Designing a minibinder for a Vibrio DUF4087 domain-containing protein

The target is a DUF4087 domain-containing protein from Vibrio, represented by this sequence: MKFKFMLCALLLPLSLHAAENRCGWVLNPTPHNVWLHDRDGTWTISMMGDYLEETPSLYRFSEAFVDESQVVRNNGVYGYACACMKVNIDQERERITKIYQVNQLSLKRCQDDRAIADYVLD

The starting minibinder has this sequence: MSVEELYMEYDKKVFEISYEKIKELGEKGENKEEVKKLNLMILSQLKGLSPVFKDKEKLKEMIEILEKYEDEELKEIKEILEKIVQ

Co-folded model of the target and the binder:
């Protein structure tokens, strides 16, 4: 009985504290507008009029996409890439509120994921 | 004008207009919330998947302006701008 109660208590508070690892398309199709599309939904990182306020997150994000060969620029300098990110999500607002880490992936990683592949098809 | 040229012109004008407004407000130490909003808009433009316009001399002046406010939220922004200009 004691171990059963301890498991319930651990699950509730730990789930509220955990950052999430999410992988998918990172899109920046127009100025100021940036989001992640993964298998569970579409999560705003920043948008015009509602910018990401956790500014170290923007810096980490900007430094992550170093492989230009794995970025599609389909709207001038704007476009999309594939990445995994360690983040905090605000589920109700459908947005990312903090970015701990960004790891750029090859485009193929998102193209091979049937749950998300068609999101960026031209 | 191409869409690429339009977005590059947009980015330059937004940066220039925002910089001039930040200077104006910063001369008086006024309207911290507007200064924050303008800097967040500029940061969202400087950061992302795209290489963006930046002018290191104007960014350095913005850093000096943010320091005058002695504000914790603006201090975080200032520190990011410092990393950008090195």
């Amino acid at each position: 009985m004691k171990f059963k109660f301890m498991l319930c208590a651990l699950l509730l508070p730990l789930s509220l504290h955990a950052a999430e690892n999410r992988c998918g398309w990172v899109l920046n199709p127009t100025p100021h507008n940036v989001w992640l599309h993964d298998r569970d939904g579409t999560w705003t990182i920043s948008m015009m009029g509602d910018y990401l306020e956790e500014t170290p997150s923007l810096y980490r994000f900007s430094e992550a996409f170093v492989d230009e060969s794995q970025v599609v620029r389909n709207n001038g300098v704007y476009g999309y890439a594939c990445a995994c990110m360690k983040v905090n999500i605000d589920q109700e607002r459908e947005r990312i509120t903090k970015i701990y880490q960004v790891n750029q992936l090859s485009l193929k990683r998102c193209q091979d994921d049937r749950a998300i592949a068609d999101y960026v098809l031209d | 004008m191409s869409v690429e040229e339009l977005y590059m012109e947009y980015d330059k004008k937004v940066f220039e207009i925002s910089y001039e407004k930040i200077k104006e407000l910063g001369e008086k130490g006024e309207n911290k919330e507007e200064v924050k909003k303008l800097n967040l808009m500029i940061l969202s433009q400087l950061k992302g998947l795209s290489p963006v316009f930046k002018d290191k001399e104007k960014l350095k002046e913005m850093i000096e302006i943010l320091e005058k406010y002695e504000d914790e939220e603006l201090k975080e922004i200032k520190e990011i701008l410092e990393k950008i200009v090195q």

Nothing here comes from measurement; every structure and every outcome is a computed prediction.

In the first helix of the starting binder, our initial parent sequence, Y7 rests against the target's P31, N75 and Y78. How would you rate the replacement Y7N for binding?

Result: Harmful, most likely, and by a large predicted margin. The candidate cannot be placed reliably on the target. Asparagine is probably too small and polar to cover the proline and its neighbours as the tyrosine ring does.

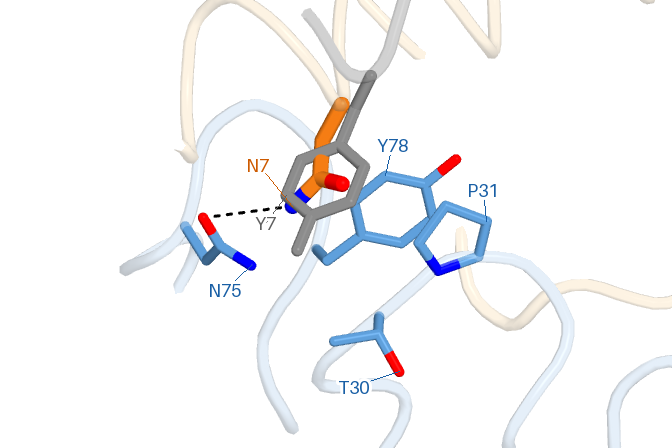
Y7N, with the old side chain in gray, the new one in orange and target residues T30, P31, N75 and Y78 in blue. Here and below, any dashes link polar atoms that lie close in one sampled model; a bond that most other predictions lack is treated as absent in the text.

Binder loop residue L49 touches the target's N28, F65 and Y80, and forms backbone hydrogen bonds with N28 and R73. Is L49N a neutral change as far as binding goes?

Result: No, it is predicted to be very detrimental. No convincing complex emerges. Asparagine keeps the same backbone groups, so the likely problem is a polar amide facing aromatic rings that suit leucine.

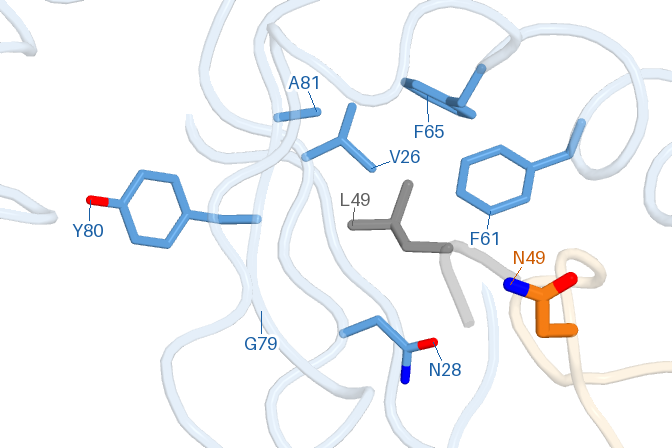
L49N, laid onto the parent's pose, with target residues including N28, F61, F65 and Y80.

E4, in the binder's first helix, lies against G76 in a target loop. Is the effect of E4K on affinity positive, negative or null?

Result: Strongly negative in the prediction, with no dependable binding position. Reversing the charge may disturb the local electrostatics or the start of the helix, but the glycine contact alone does not explain the loss.

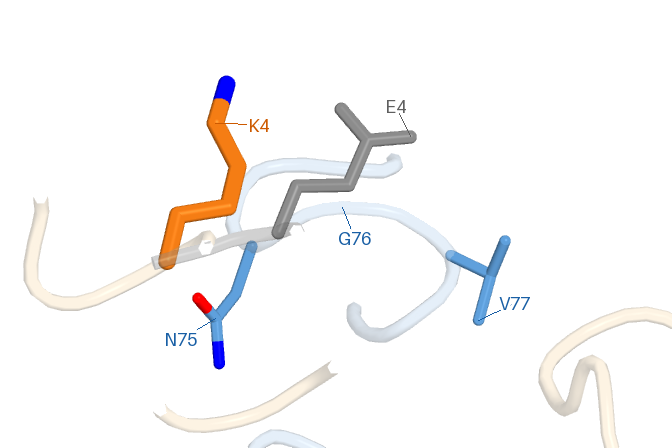
E4K beside target residues N75, G76 and V77.

Consider Y10L, which removes a first-helix tyrosine that touches the target's P31 and H32 and hydrogen-bonds to that histidine. Does it raise, lower or preserve binding?

Result: It lowers predicted binding, and the candidate's placement is uncertain. Leucine has neither the ring nor the hydroxyl, and either could matter here.

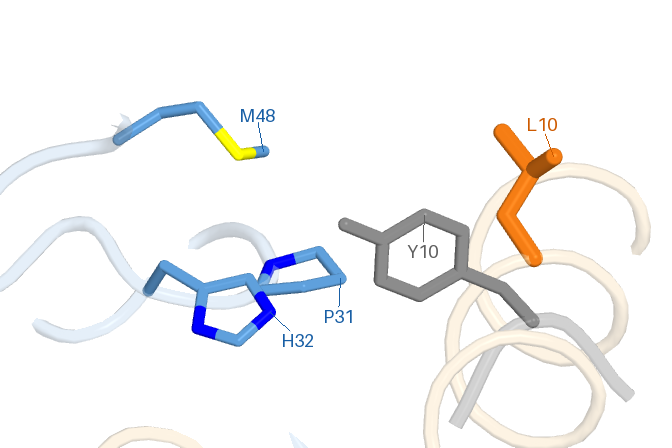
Y10L near target residues P31, H32 and M48.

In the binder's second helix, L40 sits against the target's Y51 and E53. How would you rate L40I?

Result: Beneficial, most likely, and it enters the parent sequence. In the model, I40 keeps both partners and adds the target's T55. Elsewhere, binder E76 gains a hydrogen bond to T55, and binder I84 meets target Y59. Isoleucine is the same size as leucine but branches nearer the backbone, a shape that appears to fit this surface better.

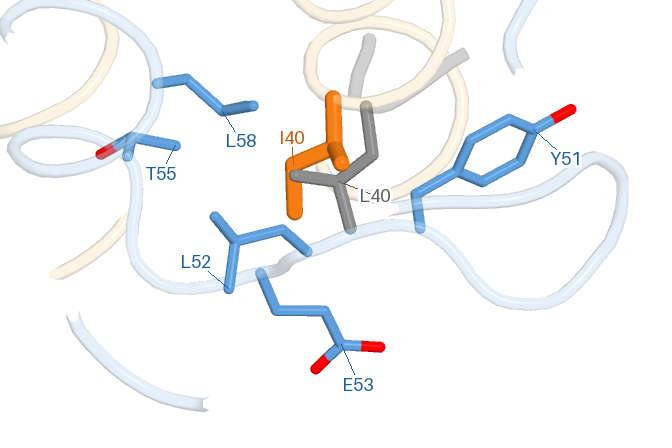
L40I with target residues Y51, L52, E53, T55 and L58.

In the new parent sequence, binder Y7 still contacts the target's P31 and N75. Is Y7R a neutral change?

Result: No, it is computed to be highly detrimental, leaving no trustworthy arrangement of the two chains. Arginine is long, so its failure alongside asparagine suggests that this spot needs nonpolar surface more than reach.

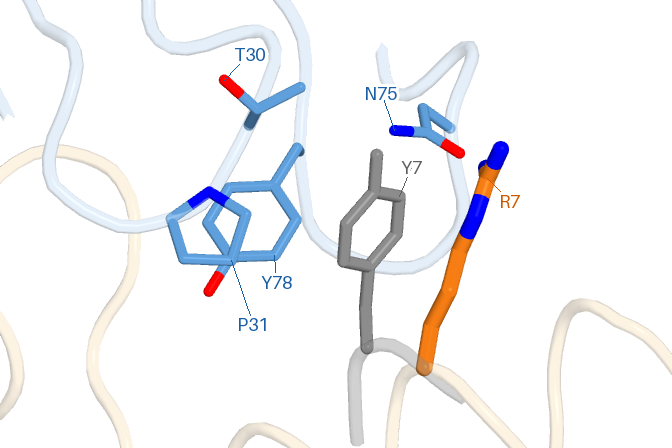
Y7R, superimposed on the parent's pose, with target residues T30, P31, N75 and Y78.

A helical turn further along the binder, D11 forms a hydrogen bond with the target's Y78. Is the effect of D11T positive, negative or null?

Result: Negative, with a large predicted loss and no well-defined complex. A carboxylate is a good acceptor for a tyrosine hydroxyl, and threonine's shorter, uncharged side chain probably cannot reproduce that bond.

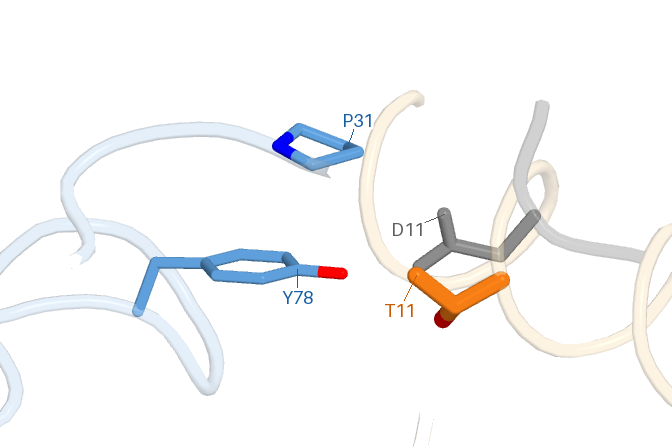
D11T next to target residues P31 and Y78.

Consider E76Y, in the binder's fourth helix. The glutamate hydrogen-bonds to target T55 and touches P56, but also sits near the like charge of target E54. Does the replacement raise, lower or preserve binding?

Result: It sharply lowers predicted binding, and the candidate finds no reliable seat. Any relief from charge repulsion seems outweighed by losing the glutamate's hydrogen bond or by having to accommodate a bulky ring.

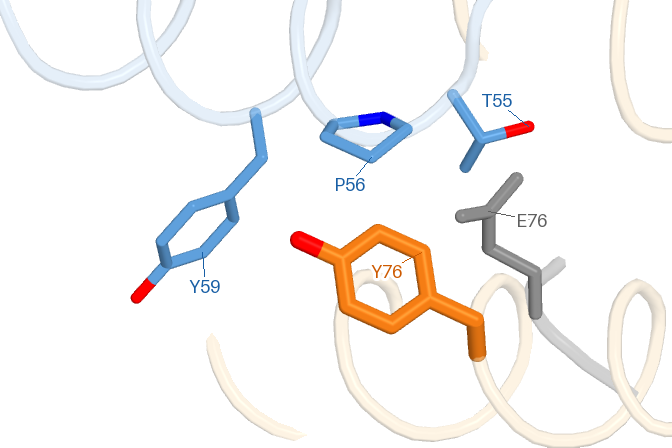
E76Y beside target residues T55, P56 and Y59.

L43, in the binder's second helix, leans on the target's T55. How would you rate L43S?

Result: Harmful, most likely. The modelled S43 touches target L58 and Y59, while binder N39 hydrogen-bonds to Y59, binder L46 meets the same ring, and binder E73 reaches target P56. However, binder Y7, I40 and Q45 lose their respective contacts with target N75, E53 and H32. The smaller side chain may let the binder shift into a poorer fit despite the new contacts.

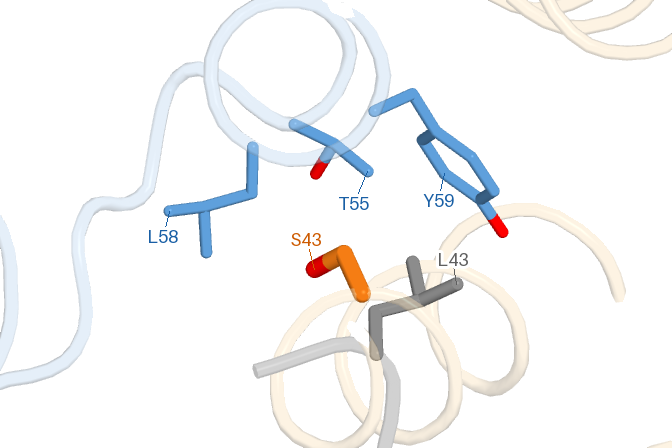
L43S with target residues T55, L58 and Y59.

V3, near the start of the binder's first helix, only grazes the target's N75. Is V3P neutral as far as binding goes?

Result: No, it is expected to be severely detrimental, and the docking is unresolved. So faint a contact hardly accounts for this. Proline restricts the backbone and might alter how the helix begins.

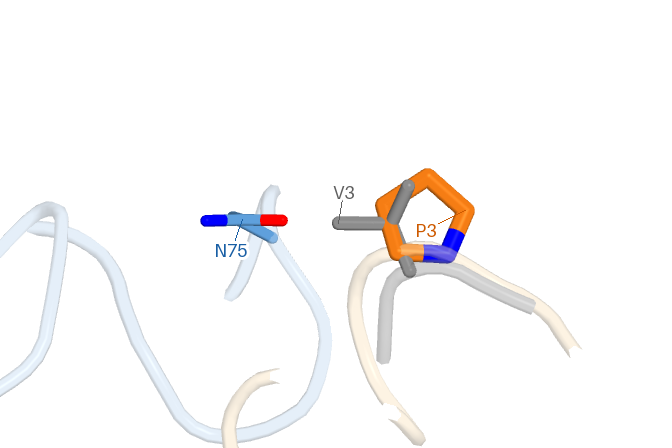
V3P near target residue N75.

Binder I40 lies against the target's Y51, E53 and T55. Is the effect of I40M on affinity positive, negative or null?

Result: Strongly negative, as computed, with no credible bound arrangement. Methionine is also hydrophobic, but it is longer, unbranched and more flexible, so shape seems to matter here as well as nonpolar character.

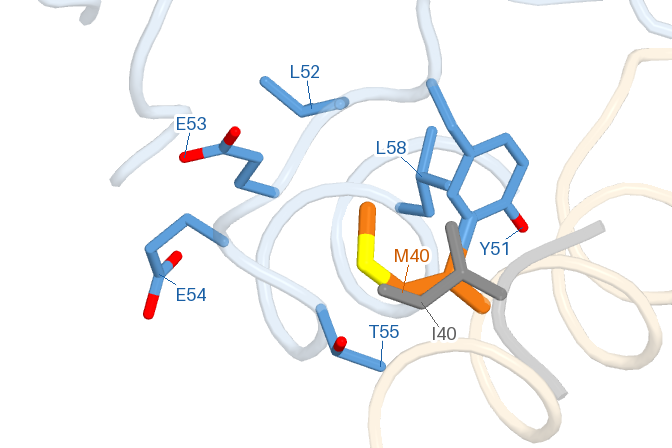
I40M among target residues Y51, L52, E53, E54, T55 and L58.

Consider L46F, in the loop after the binder's second helix, where the leucine makes no consistent contact with the target. Does it raise, lower or preserve binding?

Result: It raises predicted binding and joins L40I in the parent sequence. F46 settles among the target's V26, N28, V34, F61, S62, A64 and F65, with a backbone hydrogen bond to N28. The ring appears to fill a largely hydrophobic pocket that L46 does not engage.

Other contacts adjust too. Binder D11 rests against target Y78, binder Q45 hydrogen-bonds to the backbone of target H32, and the backbone bond to target R73 passes from binder L49 to G48. Binder Y10 loses its hold on H32.

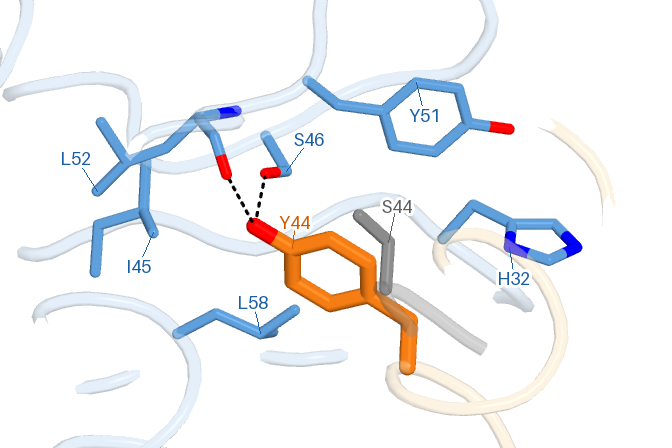
S44Y with target residues H32, I45, S46, Y51, L52 and L58.

That last step is best read alongside the candidate that immediately precedes it, made from the parent sequence carrying only L40I. There, binder loop residue S44 touches the target's Y51. Does S44Y raise, lower or preserve binding?

Result: It greatly lowers predicted binding, gives no dependable complex and is not kept. A tyrosine probably needs more room than this site beside Y51 offers.

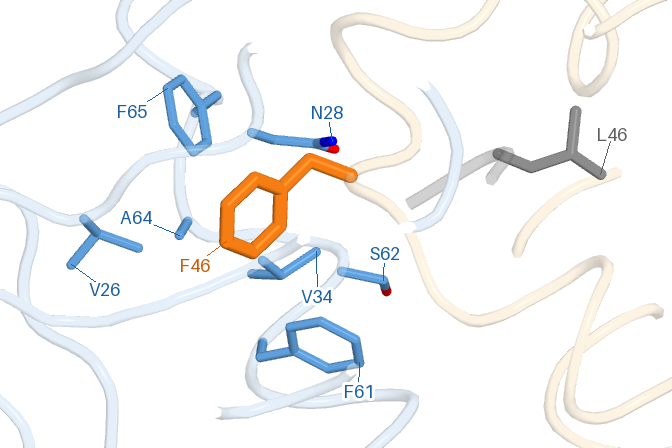
L46F, with the old binder laid onto the new pose, among target residues V26, N28, V34, F61, S62, A64 and F65.

With L40I and L46F in place, binder Y7 contacts the target's T30, P31, N75 and Y78. Is Y7L a neutral change?

Result: No, it is predicted to be beneficial, and it is carried into the parent sequence. L7 keeps only T30 and P31, so the gain does not come from extra partners. A compact nonpolar side chain may suit the proline where asparagine and arginine do not, although those replacements are made in earlier parents.

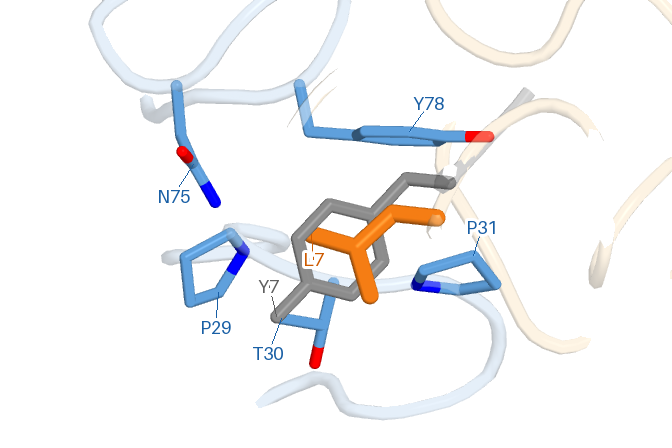
Y7L with target residues P29, T30, P31, N75 and Y78.

Binder E4 now rests against the target's N75 and G76. Is the effect of E4L positive, negative or null?

Result: Negative, according to the prediction. L4 touches target N74 and Y78 instead. Since lysine also does worse, glutamate's negative charge may be useful beside this polar loop or at the start of its own helix.

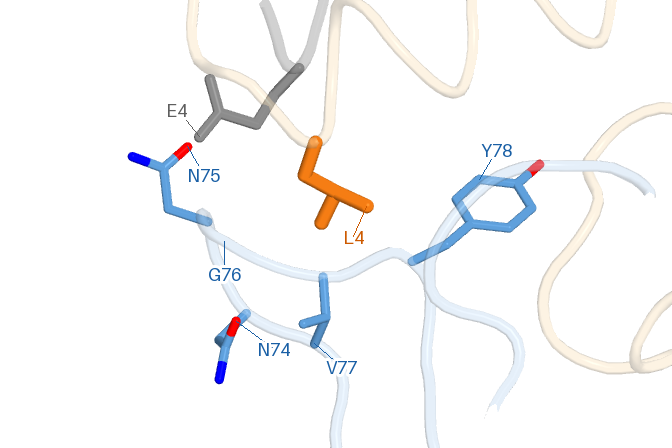
E4L beside target residues N74, N75, G76, V77 and Y78.

Consider I40N, where the binder's isoleucine currently meets the target's Y51 and E53. Does it raise, lower or preserve binding?

Result: It lowers modelled binding by a wide margin. N40 leaves those partners to hydrogen-bond with target T55 and touch L58. Binder S44, E76 and I80 also lose their respective packing against target Y51, T55 and L58. The new hydrogen bond apparently cannot repay the loss of a branched nonpolar side chain.

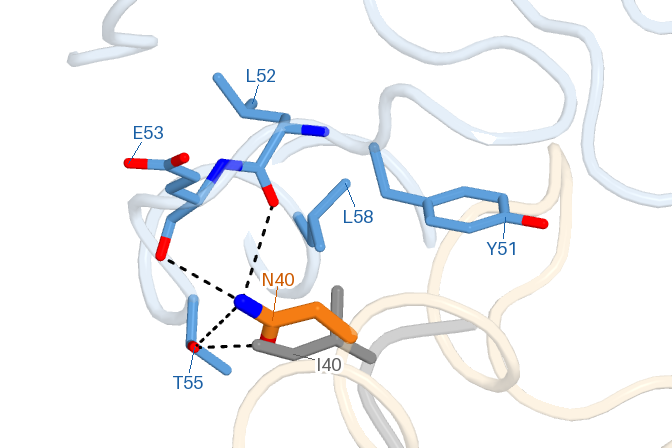
I40N with target residues Y51, L52, E53, T55 and L58.

E73, in the binder's fourth helix, just brushes the target's E53 and T55. How would you rate E73S?

Result: Very harmful, most likely, as no reliable complex is predicted. The contacts leave this unexplained, though serine's weaker tendency to form a helix could contribute.

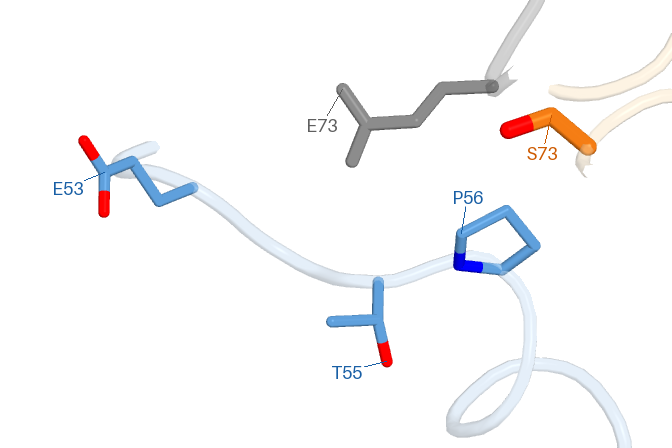
E73S near target residues E53, T55 and P56.

The best design carries L40I, L46F and Y7L, and it is predicted to bind far better than the start, with a confidently modelled interface. Its sequence is: MSVEELLMEYDKKVFEISYEKIKELGEKGENKEEVKKLNIMILSQFKGLSPVFKDKEKLKEMIEILEKYEDEELKEIKEILEKIVQ

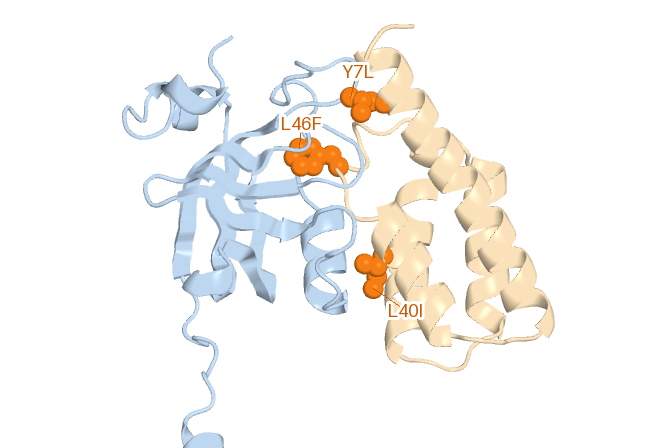
The whole final complex, with the target in pale blue, the binder in pale orange and the side chains that differ from the start as orange spheres.

Against this target, the predictions favor hydrophobic side chains of particular shapes. In the binder's loop, they favor an aromatic F46 against target V26, F61, F65 and Y80, together with a nonpolar L49, which ends up beside target R73, Y78 and G79. On the helices, they favor isoleucine at position 40 against target Y51 and E53, leucine at 7 against target T30 and P31, tyrosine at 10 beside P31, and leucine at 43 against target L58. Around these, they favor acidic binder residues: D11 bonding to target Y78, E76 bonding to target T55, and E4 beside target N75 and G76.

The predictions disfavor asparagine or arginine at binder position 7, small polar residues at 40, 43 and 49, methionine at 40 and a bulky ring at 44. They also argue against proline at 3 and serine at 73, even though those positions scarcely meet the target.